Mutating a nanobody against bacterial dephospho-CoA kinase

The surface that this nanobody covered on bacterial dephospho-CoA kinase, the enzyme that completes coenzyme A synthesis, was made mostly of helices and their connecting loops. It drew on three stretches of the chain: a helix rich in charged side chains, a short segment bearing aromatic residues and accessible backbone groups, and a loop leading into an acidic helix.

Target sequence: MITIGITGIIGSGKTTACAALKARGIPVIDLDALAKETLTLAEVHEEIQREFGSGLVADGMIVVEKLKDIVFTDREKLRRLESITHPRVRDELWRQVDEFARAGERAVIIDGPLLFETGLYAKLDRTVVVTADMDMVRERLKARGMDPDDIEKRISNQIPLKEKEEAADYVLFNNGTREDLDRNIEALLERINEWEVRTRCTSTT

Starting nanobody sequence: QVQLQESGGGLVQAGGSLRLSCAASGSDIKNGAVTWYRQAPGKQREWVATMFGARITRYASSVEGRFTLSRDNAKNTVYLQMNSLKPEDTAVYYCNLGDFFDEYWGQGTQVTVSS

Predicted structure:
């Protein structure tokens, strides 16, 4: 089985692309969803409250807004929160990958926003970047109500999209209509098939 | 406990050279991406250069041809060789390491280029 990371910056259309691949029968593991599930664990609640103080759990759930306020502008506190959640996300990712492999799946998509920045890309067989023109990305985000300064700050703290495109195994363009995206998804599906066949031919298992 | 230590910053005249170092402990630099960013006073942080794994290096257009990334795996250290320095290169330079789901930042090293 081949593991394929899909990433893209906010506003690139990564979510739409992953939904289209899933509709074509490729399993998708959403790293953001795994992170949210981690926040439902009682042991995680205990560690978070030990680290950041009491009152962060109400009715068996993390009070998300309080936790966000604590880590919003404090990189050290955000790193400490991640040290609690990321090991569990990582273990669950590989457990699900192994489960799909045992079920006979030929490919699995790992959907994550920071595949390159976190180094996760190096643990996967292939990487796909969903890209669009930066002017289009900025307009999409502005239309969603994001402040232009916040958009530029998010972009400035990441590896530039063009540089991720250069490092990726495949670039999925999302600059046009839904029909354009569907065509580009069909082309990507053909490439995924080629990668999977090539991997089987070089594997000694 | 992952720690990144930047060093090699300082004051240099325009046209001069510096070599920045980013030494990692508790994490292996070959497992992911090592990135240099810089931030001048009153400006947004900007990307300078990235080493993707063993062989791929990418540079911002403002520094391409002047700056060179290299690494020493035995010392677990990435180097940024900065040549032909300009006053606009004046900034705090930050090392960033991605390692297996995690992203780490150094404290930064000041580079000041006098005209």
């Amino acid at each position: 089985m081949i593991t394929i990371g899909i990433t893209g910056i906010i506003g690139s259309g990564k979510t739409t692309a992953c939904a289209a691949l899933k509709a074509r029968g490729i399993p998708v593991i959403d790293l953001d969803a795994l992170a949210k599930e981690t926040l439902t664990l009682a042991e995680v609640h205990e560690e978070i409250q030990r680290e950041f103080g009491s009152g962060l759990v109400a009715d068996g759930m993390i009070v998300v807004e309080k936790l966000k306020d604590i880590v919003f502008t404090d990189r050290e506190k955000l790193r400490r929160l991640e040290s609690i959640t990321h090991p569990r996300v990582r273990d669950e990712l590989w457990r699900q990958v192994d489960e799909f492999a045992r079920a006979g799946e030929r490919a699995v998509i790992i959907d994550g926003p920071l595949l390159f920045e976190t180094g996760l890309y190096a643990k996967l067989d292939r990487t796909v970047v969903v890209t669009a023109d930066m002017d289009m990305v900025r307009e999409r985000l502005k239309a969603r109500g994001m402040d232009p300064d916040d958009i530029e700050k998010r972009i400035s703290n990441q590896i530039p999209l063009k540089e991720k495109e250069e490092a990726a195994d495949y670039v999925l363009f999302n600059n046009g209509t839904r029909e354009d995206l569907d065509r580009n998804i069909e082309a990507l599906l053909e490439r995924i098939n080629e990668w999977e066949v090539r991997t089987r031919c070089t594997s000694t298992t | 406990q992952v720690q990144l230590q930047e060093s090699g910053g300082g004051l240099v005249q325009a046209g001069g050279s510096l070599r920045l170092s980013c030494a990692a402990s508790g994490s292996d630099i070959k497992n992911g991406a090592v990135t240099w960013y810089r931030q001048a006073p009153g400006k947004q942080r900007e990307w300078v250069a990235t080493m993707f794994g063993a062989r791929i290096t990418r540079y911002a257009s403002s520094v391409e041809g002047r700056f060179t990334l290299s690494r020493d795996n035995a010392k677990n250290t990435v180097y940024l060789q900065m040549n032909s320095l300009k006053p606009e290169d004046t900034a705090v330079y930050y090392c960033n390491l991605g390692d297996f789901f995690d992203e780490y930042w150094g404290q930064g090293t000041q580079v000041t280029v006098s005209s």

In the starting model, the nanobody's CDR3 lay against the target helix running from Arg75 to Trp94 and made backbone hydrogen bonds to target Thr118. In CDR2, Phe52 sat among target Phe116, Tyr121, Ile159 and Ala167, while Arg58 formed a salt bridge with target Glu163. Framework residues Tyr37 and Trp47 covered the target loop from Asn157 to Pro160.

All the structures and effects described here were predicted by computation, and none was checked by experiment. A script chose each mutation and applied it to the best design so far, called the reference, against which the resulting candidate was judged.

The first candidate, F52W in CDR2, came out far behind the starting design in the prediction. Phe52 had packed into the largely hydrophobic patch formed by target Phe116, Tyr121, Ile159 and Ala167. With tryptophan there, the nanobody could not be placed reliably on the target, so there were no new contacts to inspect. The larger indole ring may simply not have fitted, and phenylalanine stayed.

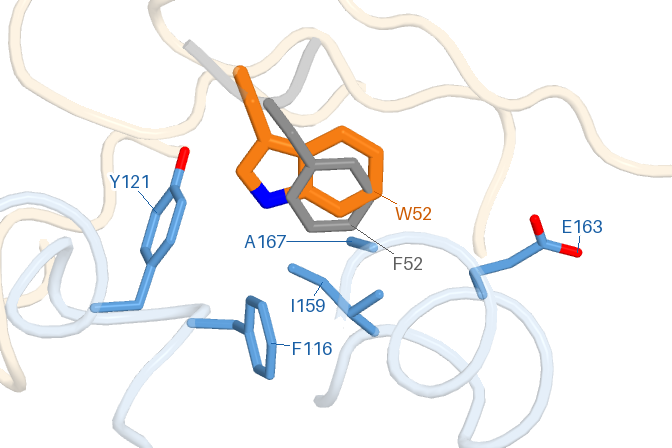
F52W laid onto the earlier design's pose, with the old side chain in gray, the new one in orange, and target Phe116, Tyr121, Ile159, Glu163 and Ala167 in blue. Dashes in these pictures mark polar contacts in a single prediction; some don't hold up in repeat predictions, and the text doesn't count them.

T35F, in CDR1, was predicted to be strongly deleterious. Thr35 had only grazed target Ile159, and the phenylalanine version gave no trustworthy model of the complex. A light contact need not mean that there is spare room, and an aromatic ring here probably crowded the interface. The starting design remained the reference.

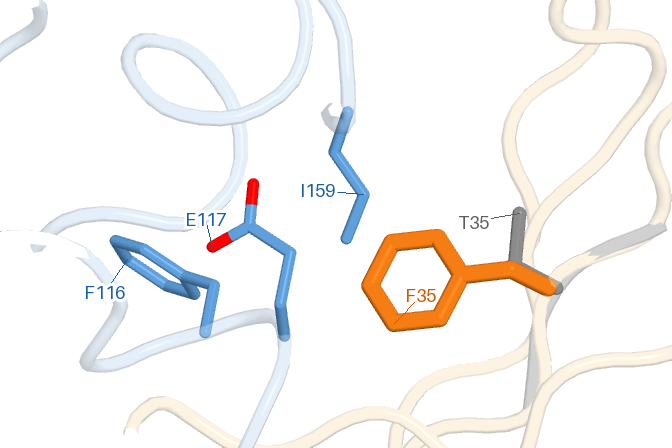
T35F superimposed on the earlier design's pose, beside target Phe116, Glu117 and Ile159.

In CDR3, G98N fell far behind in the prediction. Gly98 had lain just within reach of target Glu117, Thr118 and Gly119, and with asparagine no convincing binding mode emerged. Glycine has no side chain and allows backbone angles that most residues disfavor, and either property could have helped the loop approach this segment. The mutation was dropped.

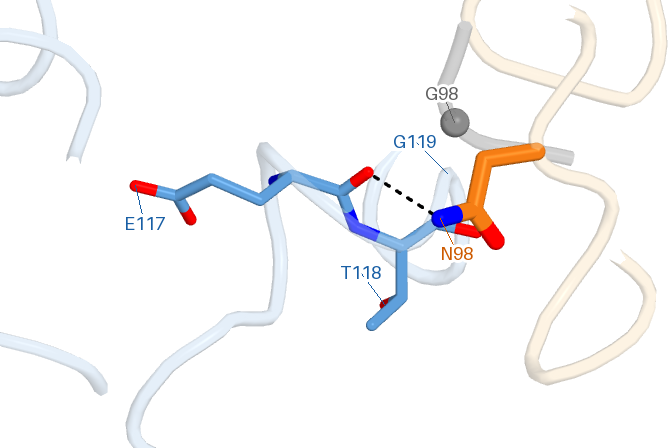
G98N with target Glu117, Thr118 and Gly119.

F100G, also in CDR3, was predicted to be strongly beneficial. Phe100 had packed against target Arg90, Trp94 and Lys123 while its backbone hydrogen-bonded to that of Thr118. Glycine kept the hydrogen bond and gave up the packing, and neighboring Phe101 lost its contact with target Leu31. Lost contacts alone could not explain an improvement. Perhaps the ring had been awkward to accommodate, or glycine let the loop settle against the target with less strain. This candidate became the reference.

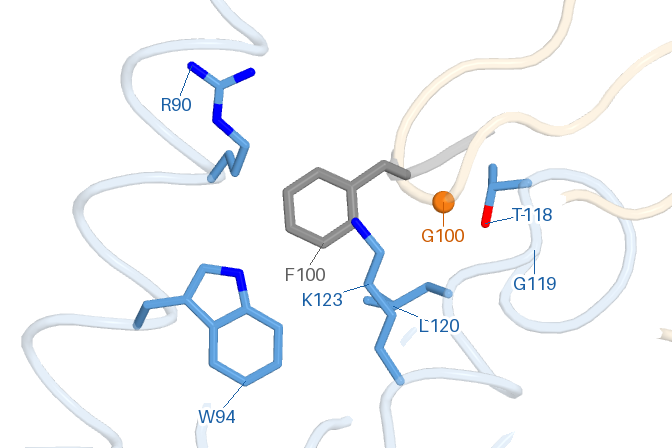
F100G with target Arg90, Trp94, Thr118, Gly119, Leu120 and Lys123.

On that background, F101G was neutral in the prediction. The nanobody's Phe101 had rested on target Arg90, Leu93 and Leu120, whereas glycine retained only the backbone hydrogen bond to Thr118. Elsewhere, nanobody Gly32 and Gln44 gained hydrogen bonds to target Tyr121 and Ser156, respectively, and nanobody Ile56 met target Ala167. Hydrogen bonds were lost from nanobody Tyr37 to target Ile159 and from nanobody Gly100 to target Thr118. The gains and losses may have roughly cancelled, and the reference kept Phe101.

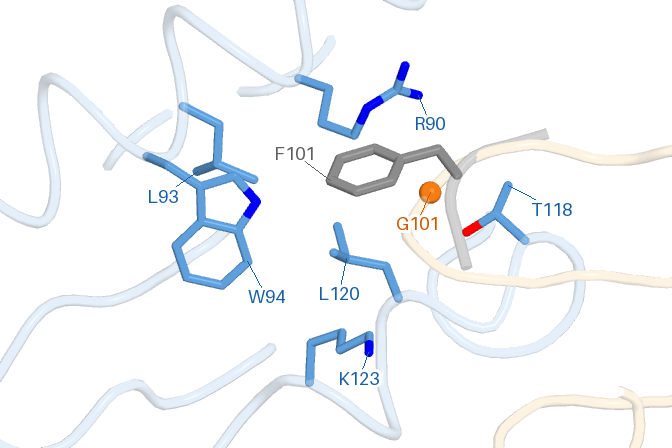
F101G with target Arg90, Leu93, Trp94, Thr118, Leu120 and Lys123.

The CDR2 mutation T50L came out behind the reference in the prediction. Leucine packed against target Ile159, which threonine had only brushed. Nanobody Arg58 also gained a salt bridge to target Glu166, and nanobody Glu103 a contact with target Glu117, but the hydrogen bond from the nanobody's Gly53 backbone to target Tyr121 disappeared. The bulkier side chain may have nudged CDR2 out of its preferred position, at a cost the added contacts did not repay. Thr50 was retained.

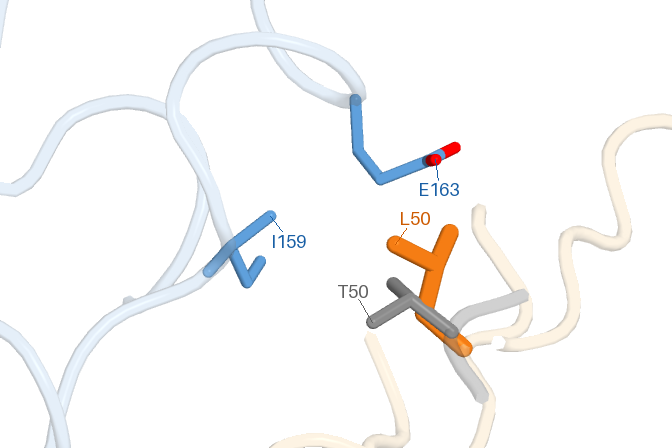
T50L beside target Ile159 and Glu163.

G100I was predicted to be deleterious. Where the nanobody's glycine had offered just a backbone hydrogen bond to target Thr118, isoleucine added hydrogen bonding to Thr118 and Leu120 and packed against Leu120 and Lys123. However, nanobody Phe101 lost its own backbone bond to Thr118, and nanobody Asp102 came close to the like-charged target Glu82. Since glycine had outperformed both phenylalanine and isoleucine, a reasonable inference was that bulk here compromised the fit of the surrounding loop. Gly100 stayed.

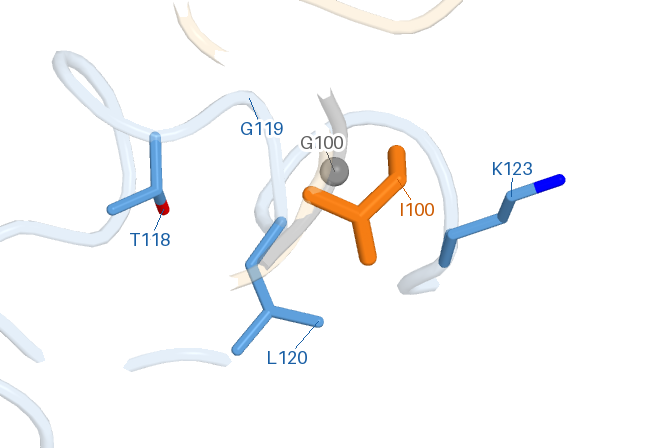
G100I with target Thr118, Gly119, Leu120 and Lys123.

With F52Y, the candidate landed far behind in the prediction. In the reference, nanobody Phe52 touched target Phe116, Tyr121, Ile159, Glu163 and Ala167, but the tyrosine version could not be positioned with any confidence. Tyrosine adds only a hydroxyl, yet that group needs space and is costly to bury without a partner. Together with the tryptophan result, this suggested a snug site suited to a plain phenyl ring, and the reference was unchanged.

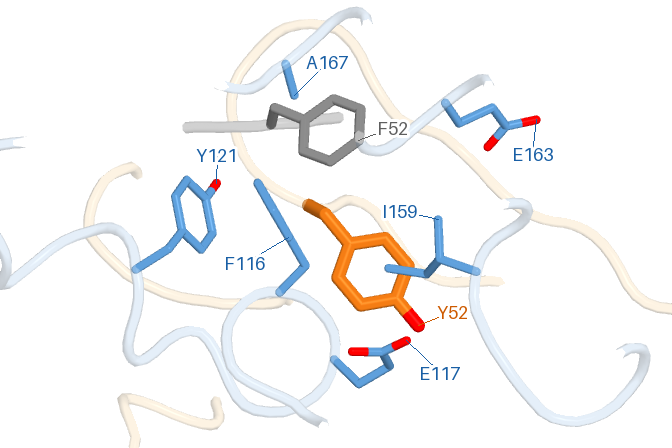
F52Y among target Phe116, Glu117, Tyr121, Ile159, Glu163 and Ala167.

R58K, in CDR2, was predicted to be neutral. Arginine had lain against target Glu163 and Glu166 and formed a salt bridge with the former, while lysine paired with Glu166 instead. Nanobody Thr50 and Glu103 picked up contacts with target Ile159 and Glu117, respectively. This acidic patch seemed able to accommodate either positive side chain, and Arg58 was left in place.

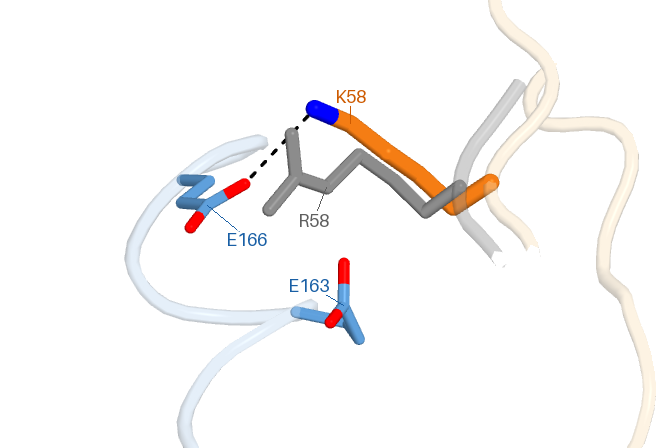
R58K facing target Glu163 and Glu166.

The prediction for G98F was strongly deleterious. The glancing contacts of nanobody Gly98 with target Glu117, Thr118 and Gly119 gave way to a complex too uncertain to interpret. A modest polar side chain and a large hydrophobic one had now fared alike, which pointed to limited space or a need for glycine's backbone freedom. The mutation was not carried forward.

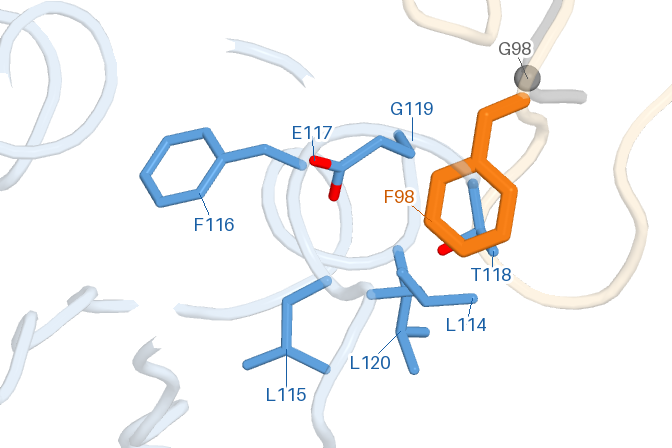
G98F laid onto the earlier design's pose, with the target segment from Leu114 to Leu120.

D102T, in CDR3, came out ahead in the prediction. Like the aspartate, threonine both hydrogen-bonded to and packed against target His86. Nanobody Glu103 gained contacts with target Glu117 and Thr118, and nanobody Thr50 with target Ile159, although similar gains had accompanied the neutral R58K. A plausible explanation was that threonine preserved the histidine interaction while removing a negative charge near target Glu82. The new reference carried F100G and D102T.

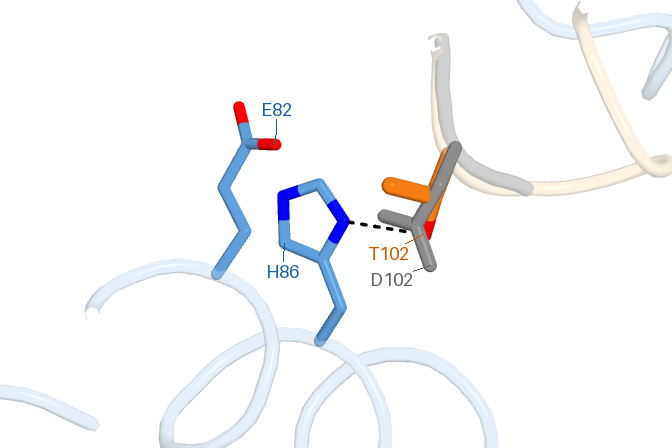
D102T beside target Glu82 and His86.

Tried again on this reference, F52Y was predicted to be deleterious. This time the complex could be modelled, and the tyrosine kept the contacts with target Phe116, Tyr121 and Ile159 but lost the one with Ala167. The ring may have shifted to make room for its hydroxyl. The penalty was smaller than before, but both backgrounds favored phenylalanine, which was kept.

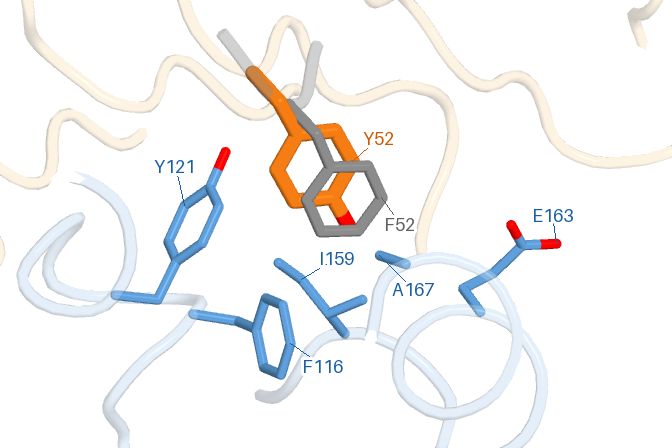
F52Y with target Phe116, Tyr121, Ile159, Glu163 and Ala167.

G53R came out level with the reference in the prediction. The backbone of this CDR2 glycine had hydrogen-bonded to target Tyr121, and arginine replaced that bond with packing on the same residue. One interaction apparently made up for the other, and the mutation was not adopted.

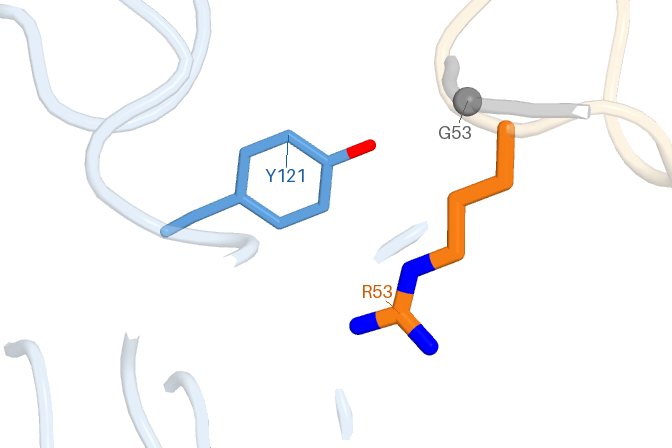
G53R next to target Tyr121.

At the adjacent CDR2 position, A54D was predicted to be beneficial. Neither alanine nor aspartate made a persistent contact with the target, so the effect appeared to be indirect. Nanobody Arg55 now packed against target Tyr121 and hydrogen-bonded to the backbone of Ala167. Nanobody Phe52 gained a contact with target Glu163, while framework Trp47 lost one with target Ile159. Aspartate often stabilizes turns, and here it may have favored a loop shape that presented Arg55 to the target. A54D joined the reference.

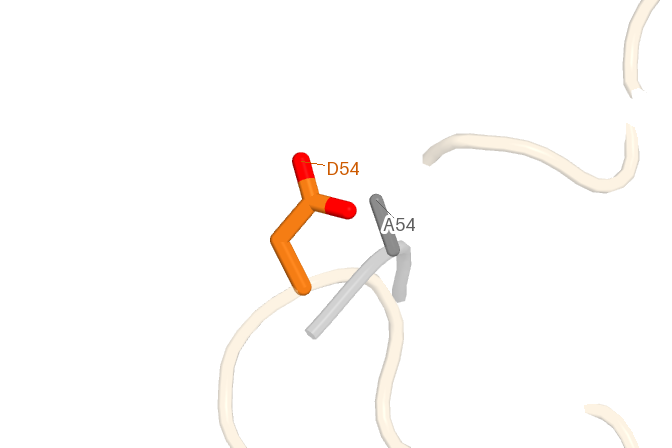
A54D, with no target residue close enough to be drawn.

R55Y put the candidate behind in the prediction. Besides its contacts with target Tyr121 and the Ala167 backbone, nanobody Arg55 had formed a salt bridge with target Asp169. Tyrosine held no lasting contact with the target, presumably because a rigid, uncharged ring could not replace a flexible chain ending in a positively charged hydrogen-bond donor. Arg55 was retained.

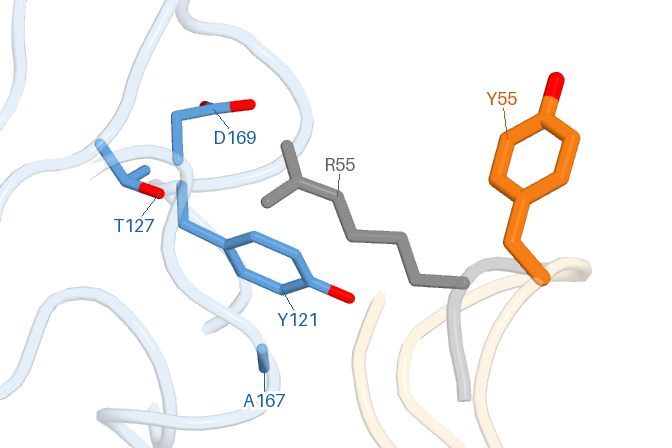
R55Y with target Tyr121, Thr127, Ala167 and Asp169.

The best design overall combined A54D, F100G and D102T. It came out far ahead of the starting nanobody in the prediction, and its interface was modelled with confidence.

Final nanobody sequence: QVQLQESGGGLVQAGGSLRLSCAASGSDIKNGAVTWYRQAPGKQREWVATMFGDRITRYASSVEGRFTLSRDNAKNTVYLQMNSLKPEDTAVYYCNLGDGFTEYWGQGTQVTVSS

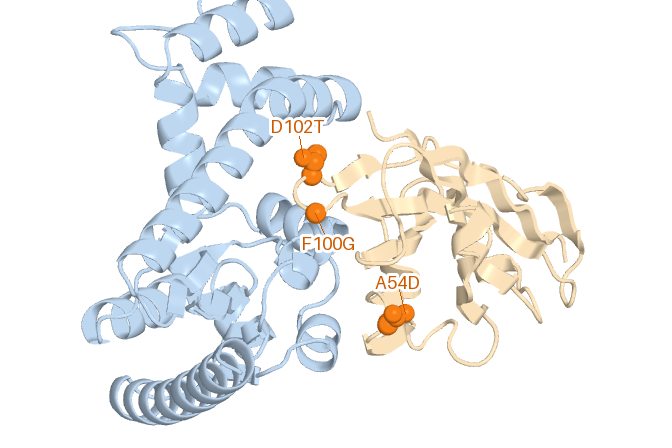
The whole final complex, with the target in pale blue, the nanobody in pale orange and the side chains that differ from the start as orange spheres.

Taken together, the predictions favored a CDR3 that met target Thr118 backbone to backbone through nanobody residues 99 to 101. Glycine was preferred at 98 and 100, whereas the ring at 101 could be removed without a clear cost. At 102, an uncharged threonine able to hydrogen-bond to target His86 did better than aspartate. Framework Tyr37 and Trp47 also contributed to the interface, but they were never varied.

In CDR2, the predictions favored phenylalanine at 52 for the hydrophobic patch around target Phe116 and Ile159, and arginine at 55 to reach target Ala167 and Asp169, apparently helped by aspartate at 54. Either arginine or lysine served at 58, opposite target Glu163 and Glu166. The changes to avoid were a larger or more polar ring at nanobody position 52, tyrosine in place of Arg55, and added bulk at 35, 50, 98 or 100, even where that bulk made new contacts.